The site on this target, a DUF1273 family protein from Eubacteriales, poses a problem of mixed chemistry. Small hydrophobic side chains on a helix and a neighbouring strand lie among charged residues and loop backbone. A binder has to cover the nonpolar surface without leaving those polar groups buried and unpaired.

Target sequence: MILNTICFKCTQYLISQKGEVAMQKKTCCVTGHRNIPDAQRPYVESELRREVCQAIQDGYTRFISGFAAGADLIFADIVAEQKKLHPEISLEAALPHAARVNTHDARFHELLSMCDAVKVECEKYAPYCFDRRNRYMVRQSQRVIAVFDGRRTGGTALTLRYAQKLDREIRMVHIRADSAGG

Starting design, a 69-residue minibinder: NEELIKEYKELLEEARELGKIKLEKNIPILEYYLNRAAIAEAYRNGKLSAKEAIEAMKKFVEKVKKEIQ

A model of the two together, with the target as the first chain:
Amino acid sequence: MILNTICFKCTQYLISQKGEVAMQKKTCCVTGHRNIPDAQRPYVESELRREVCQAIQDGYTRFISGFAAGADLIFADIVAEQKKLHPEISLEAALPHAARVNTHDARFHELLSMCDAVKVECEKYAPYCFDRRNRYMVRQSQRVIAVFDGRRTGGTALTLRYAQKLDREIRMVHIRADSAGG
Amino acid sequence: NEELIKEYKELLEEARELGKIKLEKNIPILEYYLNRAAIAEAYRNGKLSAKEAIEAMKKFVEKVKKEIQ
């Protein structure tokens, strides 16, 4: 009989029904473009840092990155830095599929080694794994920070529409679409 | 307390160095990340004491050392 875990889950469920207690488990994730134009990168880094620091001040303790290039890794980098100052916060990786760990990107591996949780949505690659990963991140979160140029299609646009459907707080870091960055 | 936190942090650094070796040798690394993160998550969530997390991390480090050899 497995009785000891049921009490904790029941308590967590009841706590999540109250807005004040929900802040104690408040989760923030990021969505955004994988290609950040070089000219706008310092601005994006500054704004993501501002939004992460604000989330920490607002009581957010769990931070989820999809570990894609661009916005996801910039966000993870900032959270990893902030963990040194705020031991109560955590960094979680939400990978779309297992093959992502085969990358030769040294920064990806450095940041992944700093994660307090790693979730892999799909054991094997499939196109739908990216959307499933993105939906998981939004469902877990009360706040979504978005690095977005306003385009109507693509994973970031789709993720933001899902966040709106679930009535999540969206914090926008607006960037310009660049001819080189898309 | 502080001694245990320091010991745990030192074990995390040792595990990080072993992870770099796995990458250099093209040894599969997915389970390394999953297992290391599971210990950290259990400790953060209060499912493991600091002493229990240290023991789990020691066993994990020894397992990874064997996988590299």

All structures and changes in binding described here are computational predictions, and none comes from a laboratory measurement.

The binder makes most of its contacts through helix 2. Its Ile29 and Leu30 rest on target Val101, while Leu34 and Ala37 cover the strand around Val118. Binder Tyr33 hydrogen-bonds to target His109, which Leu23 also meets from helix 1, and Arg36 and Arg44 hydrogen-bond to the target's backbone. Each step modifies the running best, initially this design, and is compared with it.

## Step 1: E2K, R16Y, L30K and R44E

Binder Glu2 has no consistent contact, and Arg16 grazes target Glu110 and Ser113. Leu30 rests on target Val101, while Arg44 lies against Ser90 and hydrogen-bonds to the backbone of Pro87, Glu88 and Ile89. With all four replaced, the design ranks far worse and has no reliable placement. Lysine brings charge to a hydrophobic contact and glutamate cannot donate arginine's hydrogen bonds, so either could be responsible.

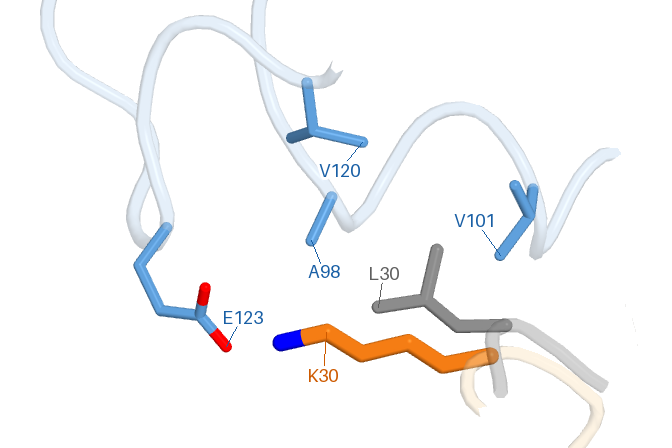
L30K overlaid on the earlier pose near target Ala98, Val101 and Val120, with the old side chain gray, the new one orange and target residues blue. These views use one predicted model apiece and draw its polar contacts as dashes; the description keeps to bonds found in a majority of the models.

## Step 2: L23M and I29A

Binder Leu23 leans on target His109, and Ile29 on Val101. Predicted binding is far weaker after these substitutions, and no dependable complex emerges. Alanine probably leaves Val101 less covered, and flexible methionine may fit the histidine less snugly, but their effects cannot be separated.

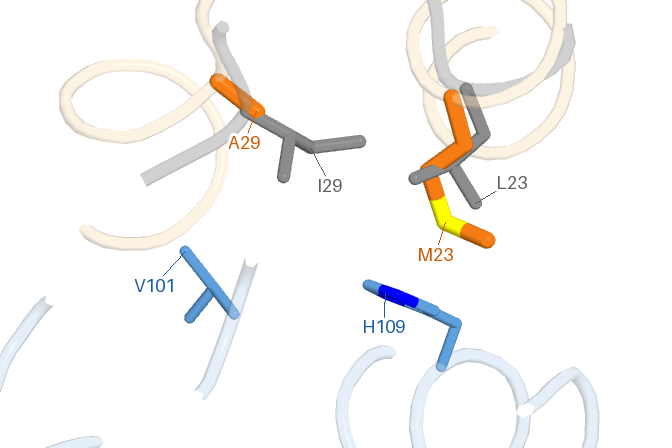
L23M and I29A overlaid on the earlier pose, with target Val101 and His109.

## Step 3: E13K and R16K

Both positions lie on helix 1, where Glu13 makes no regular contact and Arg16 only brushes target Glu110 and Ser113. The double lysine variant ranks far worse, with an uncertain pose. Such sparse contacts do not explain the loss, although reversing the charge at position 13 might disturb the binder's own electrostatics.

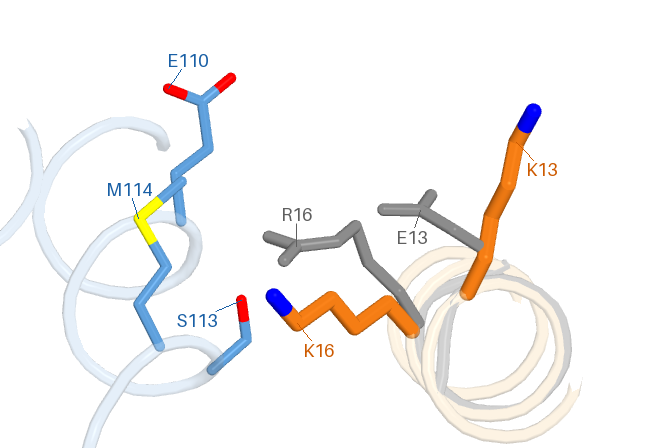
E13K and R16K overlaid on the earlier pose near target Glu110, Ser113 and Met114.

## Step 4: L34F and E41K

Binder Leu34 sits against target Val118, and Glu41 skims Asp116 and Ala117. Together, the substitutions give far weaker predicted binding and no trustworthy pose. A rigid phenyl ring may be too bulky against the strand, though the charge reversal at position 41 could also contribute.

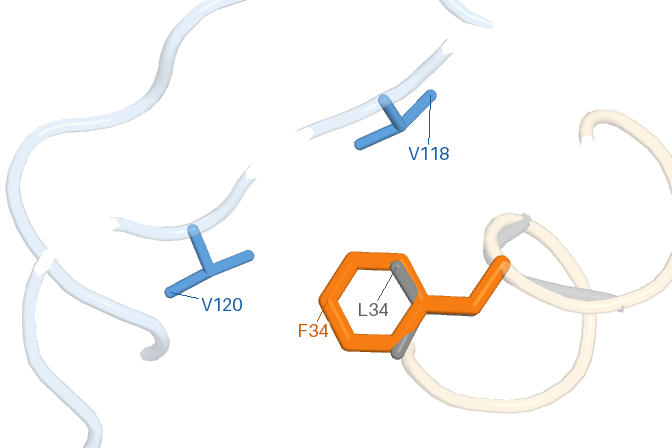
L34F overlaid on the earlier pose beside target Val118 and Val120.

## Step 5: R16F

This step changes only binder Arg16, with its glancing contacts to target Glu110 and Ser113. The variant ranks far worse and cannot be placed with confidence. Here the cost belongs to a single substitution. A plausible reading is that this polar edge suits a flexible, positive side chain more than a hydrophobic ring.

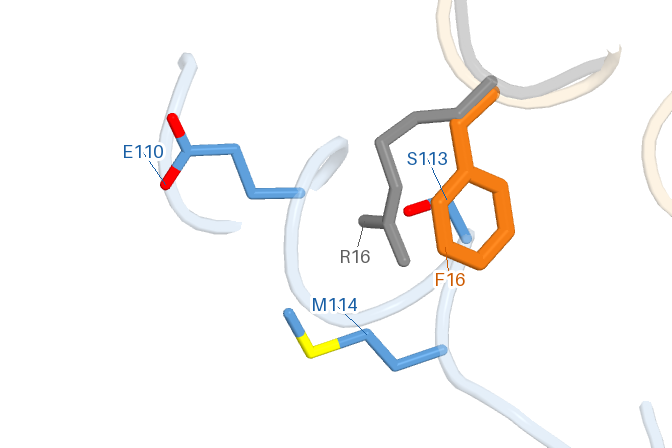
R16F overlaid on the earlier pose near target Glu110, Ser113 and Met114.

## Step 6: L23N, L30I, Y33Q and R36Y

Binder Leu23 meets target His109, and Leu30 meets Val101. Tyr33 hydrogen-bonds to His109 while covering Leu112 and Ser113, and Arg36 lies on Ser113 and bonds to its backbone. Predicted binding becomes far weaker, leaving the pose unresolved. Glutamine lacks tyrosine's broad packing face, and tyrosine lacks arginine's flexible hydrogen-bond donors, so several central contacts are probably disturbed at once.

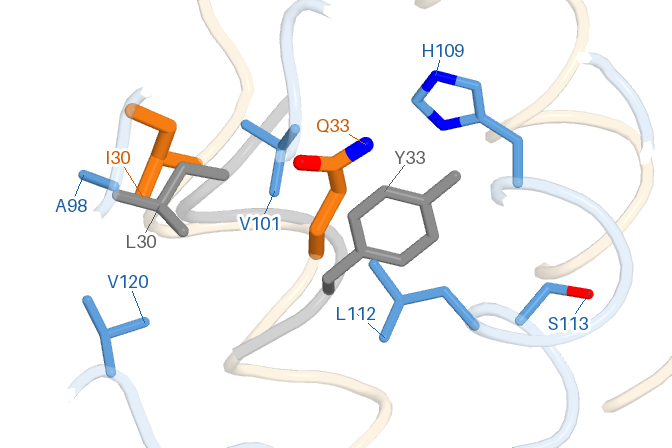
Y33Q and L30I overlaid on the earlier pose, with target Val101, His109, Leu112 and Ser113.

## Step 7: R16K

Binder Arg16, lightly touching target Glu110 and Ser113, becomes a shorter residue of the same charge. The design ranks worse. Its pose shifts, and Lys16 only grazes Ser113, so retaining the charge is apparently insufficient in this setting. The loss is milder than in step 3, which suggests that E13K added to the damage there.

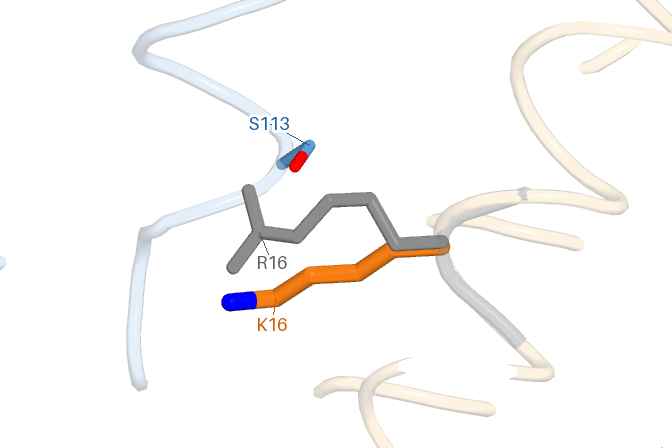
R16K near target Ser113, with the old binder overlaid on the new pose.

## Step 8: G19A and A40S

Gly19 in helix 1 has no lasting contact, while Ala40 in helix 2 just reaches target Asp116. Predicted binding is far stronger, and the pair enters the running best. Ala19 now brushes target Ser113, Ser40 still touches Asp116 lightly, and binder Arg36 gains a hydrogen bond to the backbone of Cys115. Alanine may steady the helix better than glycine, and serine offers a small polar group beside an acid. Neither is tested alone, so the credit stays with the pair.

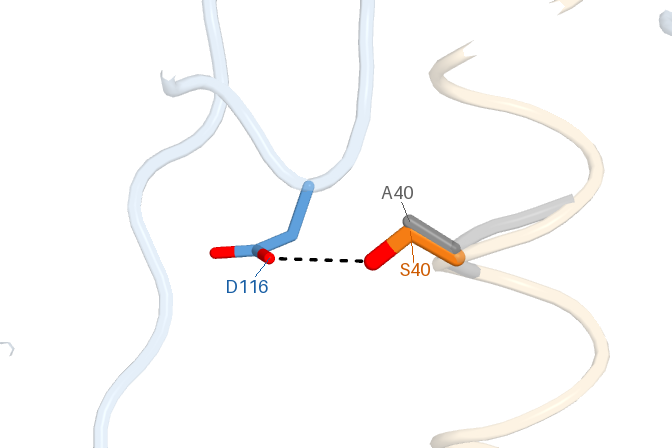
A40S beside target Asp116, with the old binder overlaid on the new pose.

## Step 9: L34S, N35I, A38V and N45Y

Binder Leu34 covers target Val118, whereas Asn35, Ala38 and Asn45 make marginal contacts with Phe8, Thr11 and Lys25, respectively. This combination ranks far worse, and its placement is unreliable. Losing leucine's hydrophobic cover of the strand is a likely cause, but the other substitutions add bulk and may share the blame.

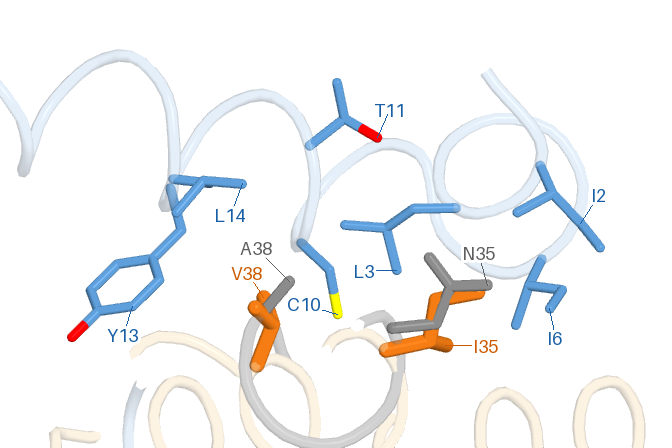
N35I and A38V near target Ile6, Cys10, Thr11 and Leu14.

## Step 10: V61I

Val61 lies in binder helix 3 and makes no regular contact with the target. With isoleucine there, the design ranks better and becomes the running best. Ile61 stays clear of the target too, but the pose shifts: binder Tyr33 now reaches Val101, and Arg36 stops packing against Ser113 while still bonding to its backbone. The effect is presumably indirect, perhaps through the extra carbon adjusting how the binder's helices fit together.

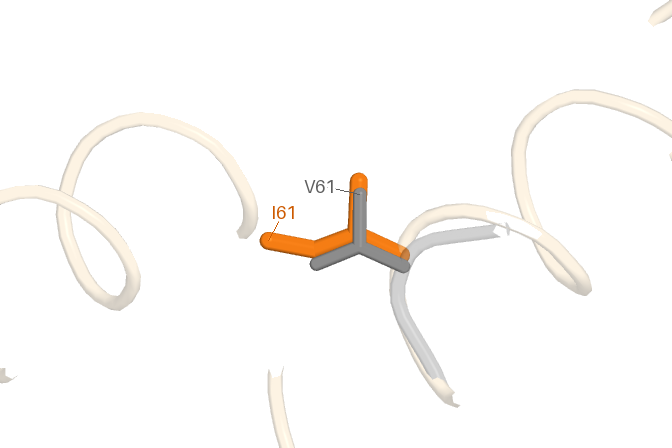
V61I, with no target residue close enough to draw.

## Step 11: I5L

Ile5, near the start of helix 1, is also away from the target. Swapping it for its isomer leaves predicted binding essentially unchanged, and the substitution is not kept. Leu5 makes no consistent contact either, and although binder Glu41 settles against target Ala117, that brings no evident benefit.

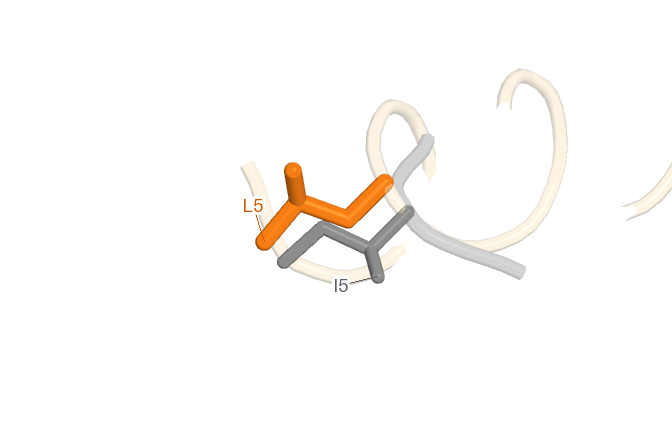
I5L, with no target residue near enough to show.

## Step 12: R16W, L23H, Y33L and R44Y

In the running best, binder Arg16 rests on target Ser113, Leu23 on His109 and Arg44 on Ser90. Tyr33 spans Val101, His109, Leu112 and Ser113 and hydrogen-bonds to the histidine. The variant ranks far worse, with no convincing pose. Leucine cannot supply that hydrogen bond, and tryptophan may repeat the difficulty of phenylalanine at position 16, though neither explanation is isolated.

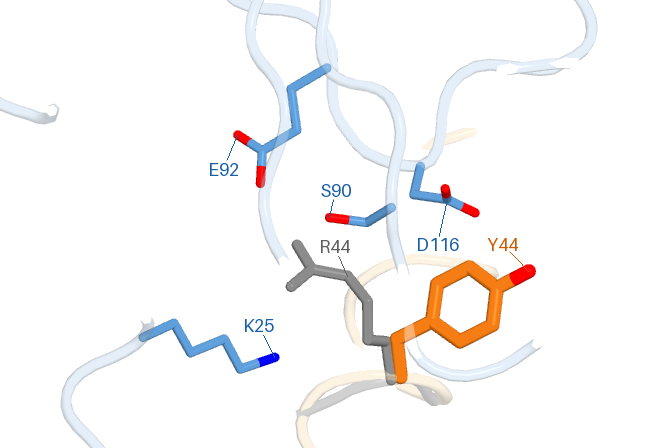
R44Y overlaid on the earlier pose among target Lys25, Ser90, Glu92 and Asp116.

## Step 13: R16Q, A19S, L30A and E41Q

Binder Arg16 contacts target Ser113, Ala19 now has no regular partner, and Leu30 covers Ala98 and Val101. Glu41 shares a main-chain hydrogen bond with target Asp116. Predicted binding is far weaker for the combination, whose pose is uncertain. Truncating Leu30 probably uncovers the hydrophobic patch, and removing the charge at position 16 may compound the loss.

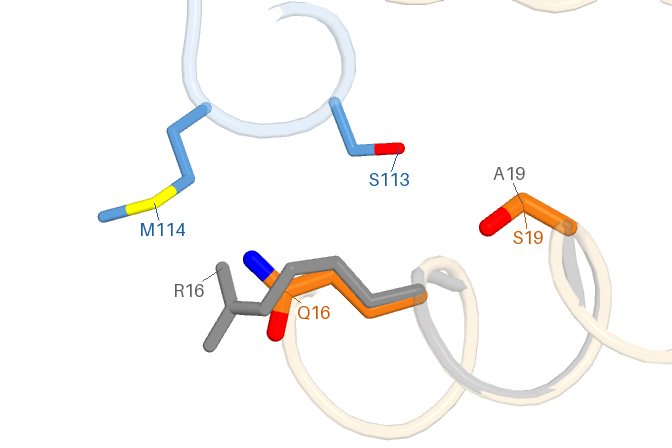
R16Q and A19S overlaid on the earlier pose near target Ser113 and Met114.

## Step 14: E41A

This substitution trims binder Glu41, whose backbone hydrogen-bonds to that of target Asp116, to a methyl side chain. The design ranks worse. Ala41 only skims Asp116, and the hydrogen bond is gone. Alanine has the same backbone groups, so the longer side chain probably helps by holding the two chains in position.

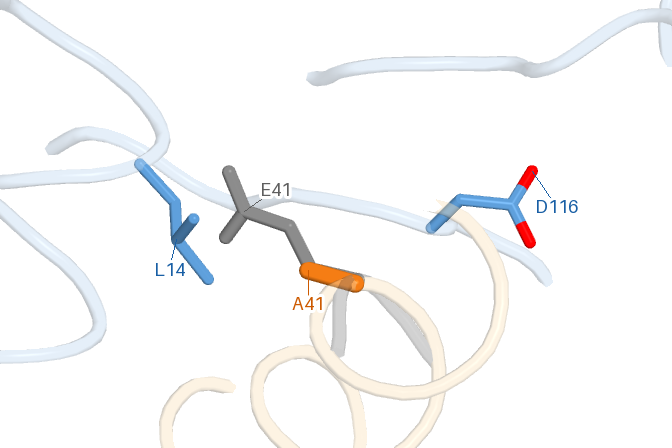
E41A near target Leu14 and Asp116, with the old binder overlaid on the new pose.

## Step 15: R16Y, L34K, R36Y and S40K

Binder Arg16 lies on target Ser113, Leu34 on Val118 and Ser40 on Asp116, while Arg36 bonds to the backbone of Ser113 and Cys115. The result is far weaker predicted binding. Tyr16 keeps its contact with Ser113, but Lys34 only grazes Val118 and Val120, and Tyr36 scarcely reaches Ser113. Lys40 takes over the bonds to Ser113 and Cys115, while binder Glu41 loses its bond to Asp116. Supplying the same hydrogen bonds from another helical turn apparently cannot offset the other changes.

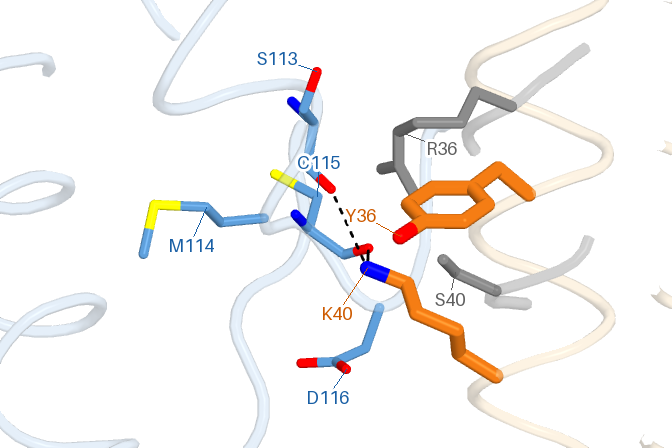
S40K and R36Y beside target Ser113, Met114, Cys115 and Asp116.

## Step 16: R16K, K22Y, Y32F and R44K

Binder Arg16 rests on target Ser113 and Arg44 on Ser90, while Lys22 and Tyr32 have no consistent target contacts. The design ranks better, and all four substitutions join the running best.

Lys16 forms a salt bridge with target Glu110. Lys44 packs and forms a salt bridge with Asp116 and hydrogen-bonds to the Ile89 backbone, although it approaches the like charge of target Lys83. Tyr22 and Phe32 remain off the interface. Binder Glu41 gains contact with Ala117, and Tyr33 loses Val101. The charge pairs are a plausible source of the gain, but no substitution can be credited alone. R16K ranked worse in step 7, where it made no salt bridge, so its value seems to depend on context.

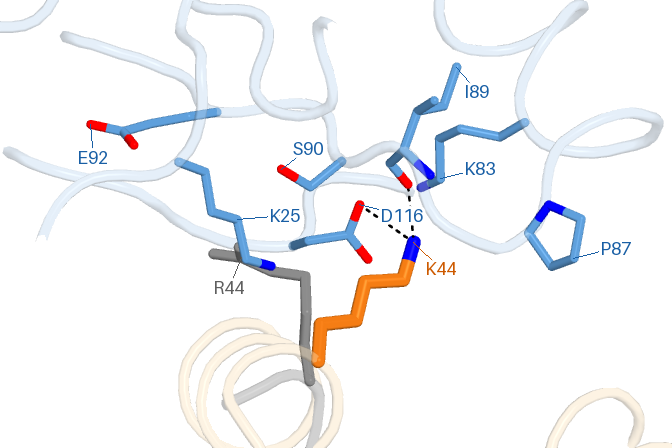
R44K among target Lys83, Ile89, Ser90 and Asp116.

## Step 17: E41Q

Binder Glu41 now lies against target Ala117 as well as sharing the main-chain bond with Asp116. With glutamine in its place, the design ranks about the same, so glutamate stays. Gln41 preserves the hydrogen bond, though not the Ala117 packing. Taken with E41A, this suggests that side-chain length matters more here than negative charge.

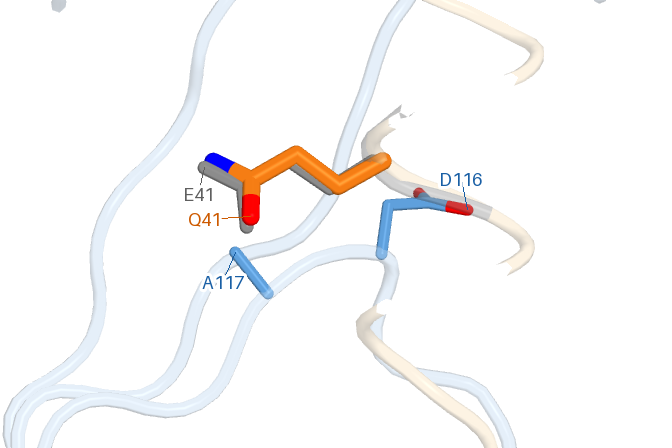
E41Q beside target Asp116 and Ala117.

## The final design

The overall best is the design from step 16, carrying R16K, G19A, K22Y, Y32F, A40S, R44K and V61I. It ranks far better than the start, and its interface is predicted with confidence.

Final sequence: NEELIKEYKELLEEAKELAKIYLEKNIPILEFYLNRAAISEAYKNGKLSAKEAIEAMKKFIEKVKKEIQ

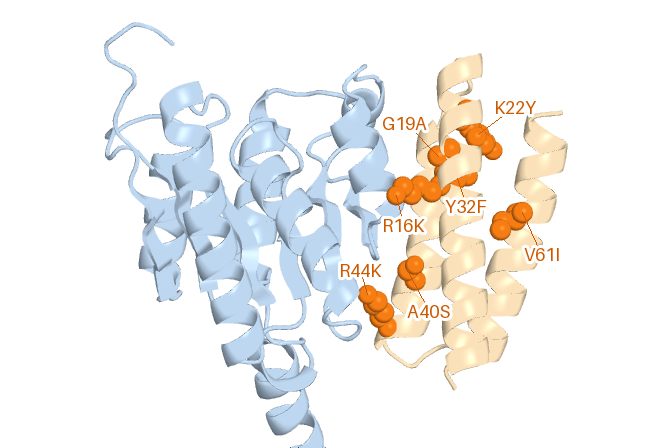
The whole final complex, with the target pale blue, the binder pale orange and side chains that differ from the start as orange spheres.

## What this target wants

The predictions favor a helix with a closely fitted hydrophobic centre. Binder Ile29 and Leu30 cover the patch around target Val101, Leu34 and Ala37 meet the Val118 strand, and Leu23 rests on His109. Tyr33 supplies both a ring for Leu112 and Ser113 and hydrogen bonding to His109.

Around that centre, the favored side chains are polar. Binder Arg36 bonds to the backbone of target Ser113 and Cys115, a small serine at position 40 fits against Asp116, and Asn45 bonds to Lys25. Position 41 accepts glutamate or glutamine. Positive residues suit positions 16 and 44, apparently most when they reach target Glu110 and Asp116. Support within the binder also seems to count, as with Ile61 and possibly Ala19.

The predictions argue most directly against phenylalanine at position 16 and alanine at 41. They also discourage shrinking or charging the central hydrophobic residues, enlarging Leu34, or replacing Tyr33 or Arg36, although that evidence comes only from combined substitutions.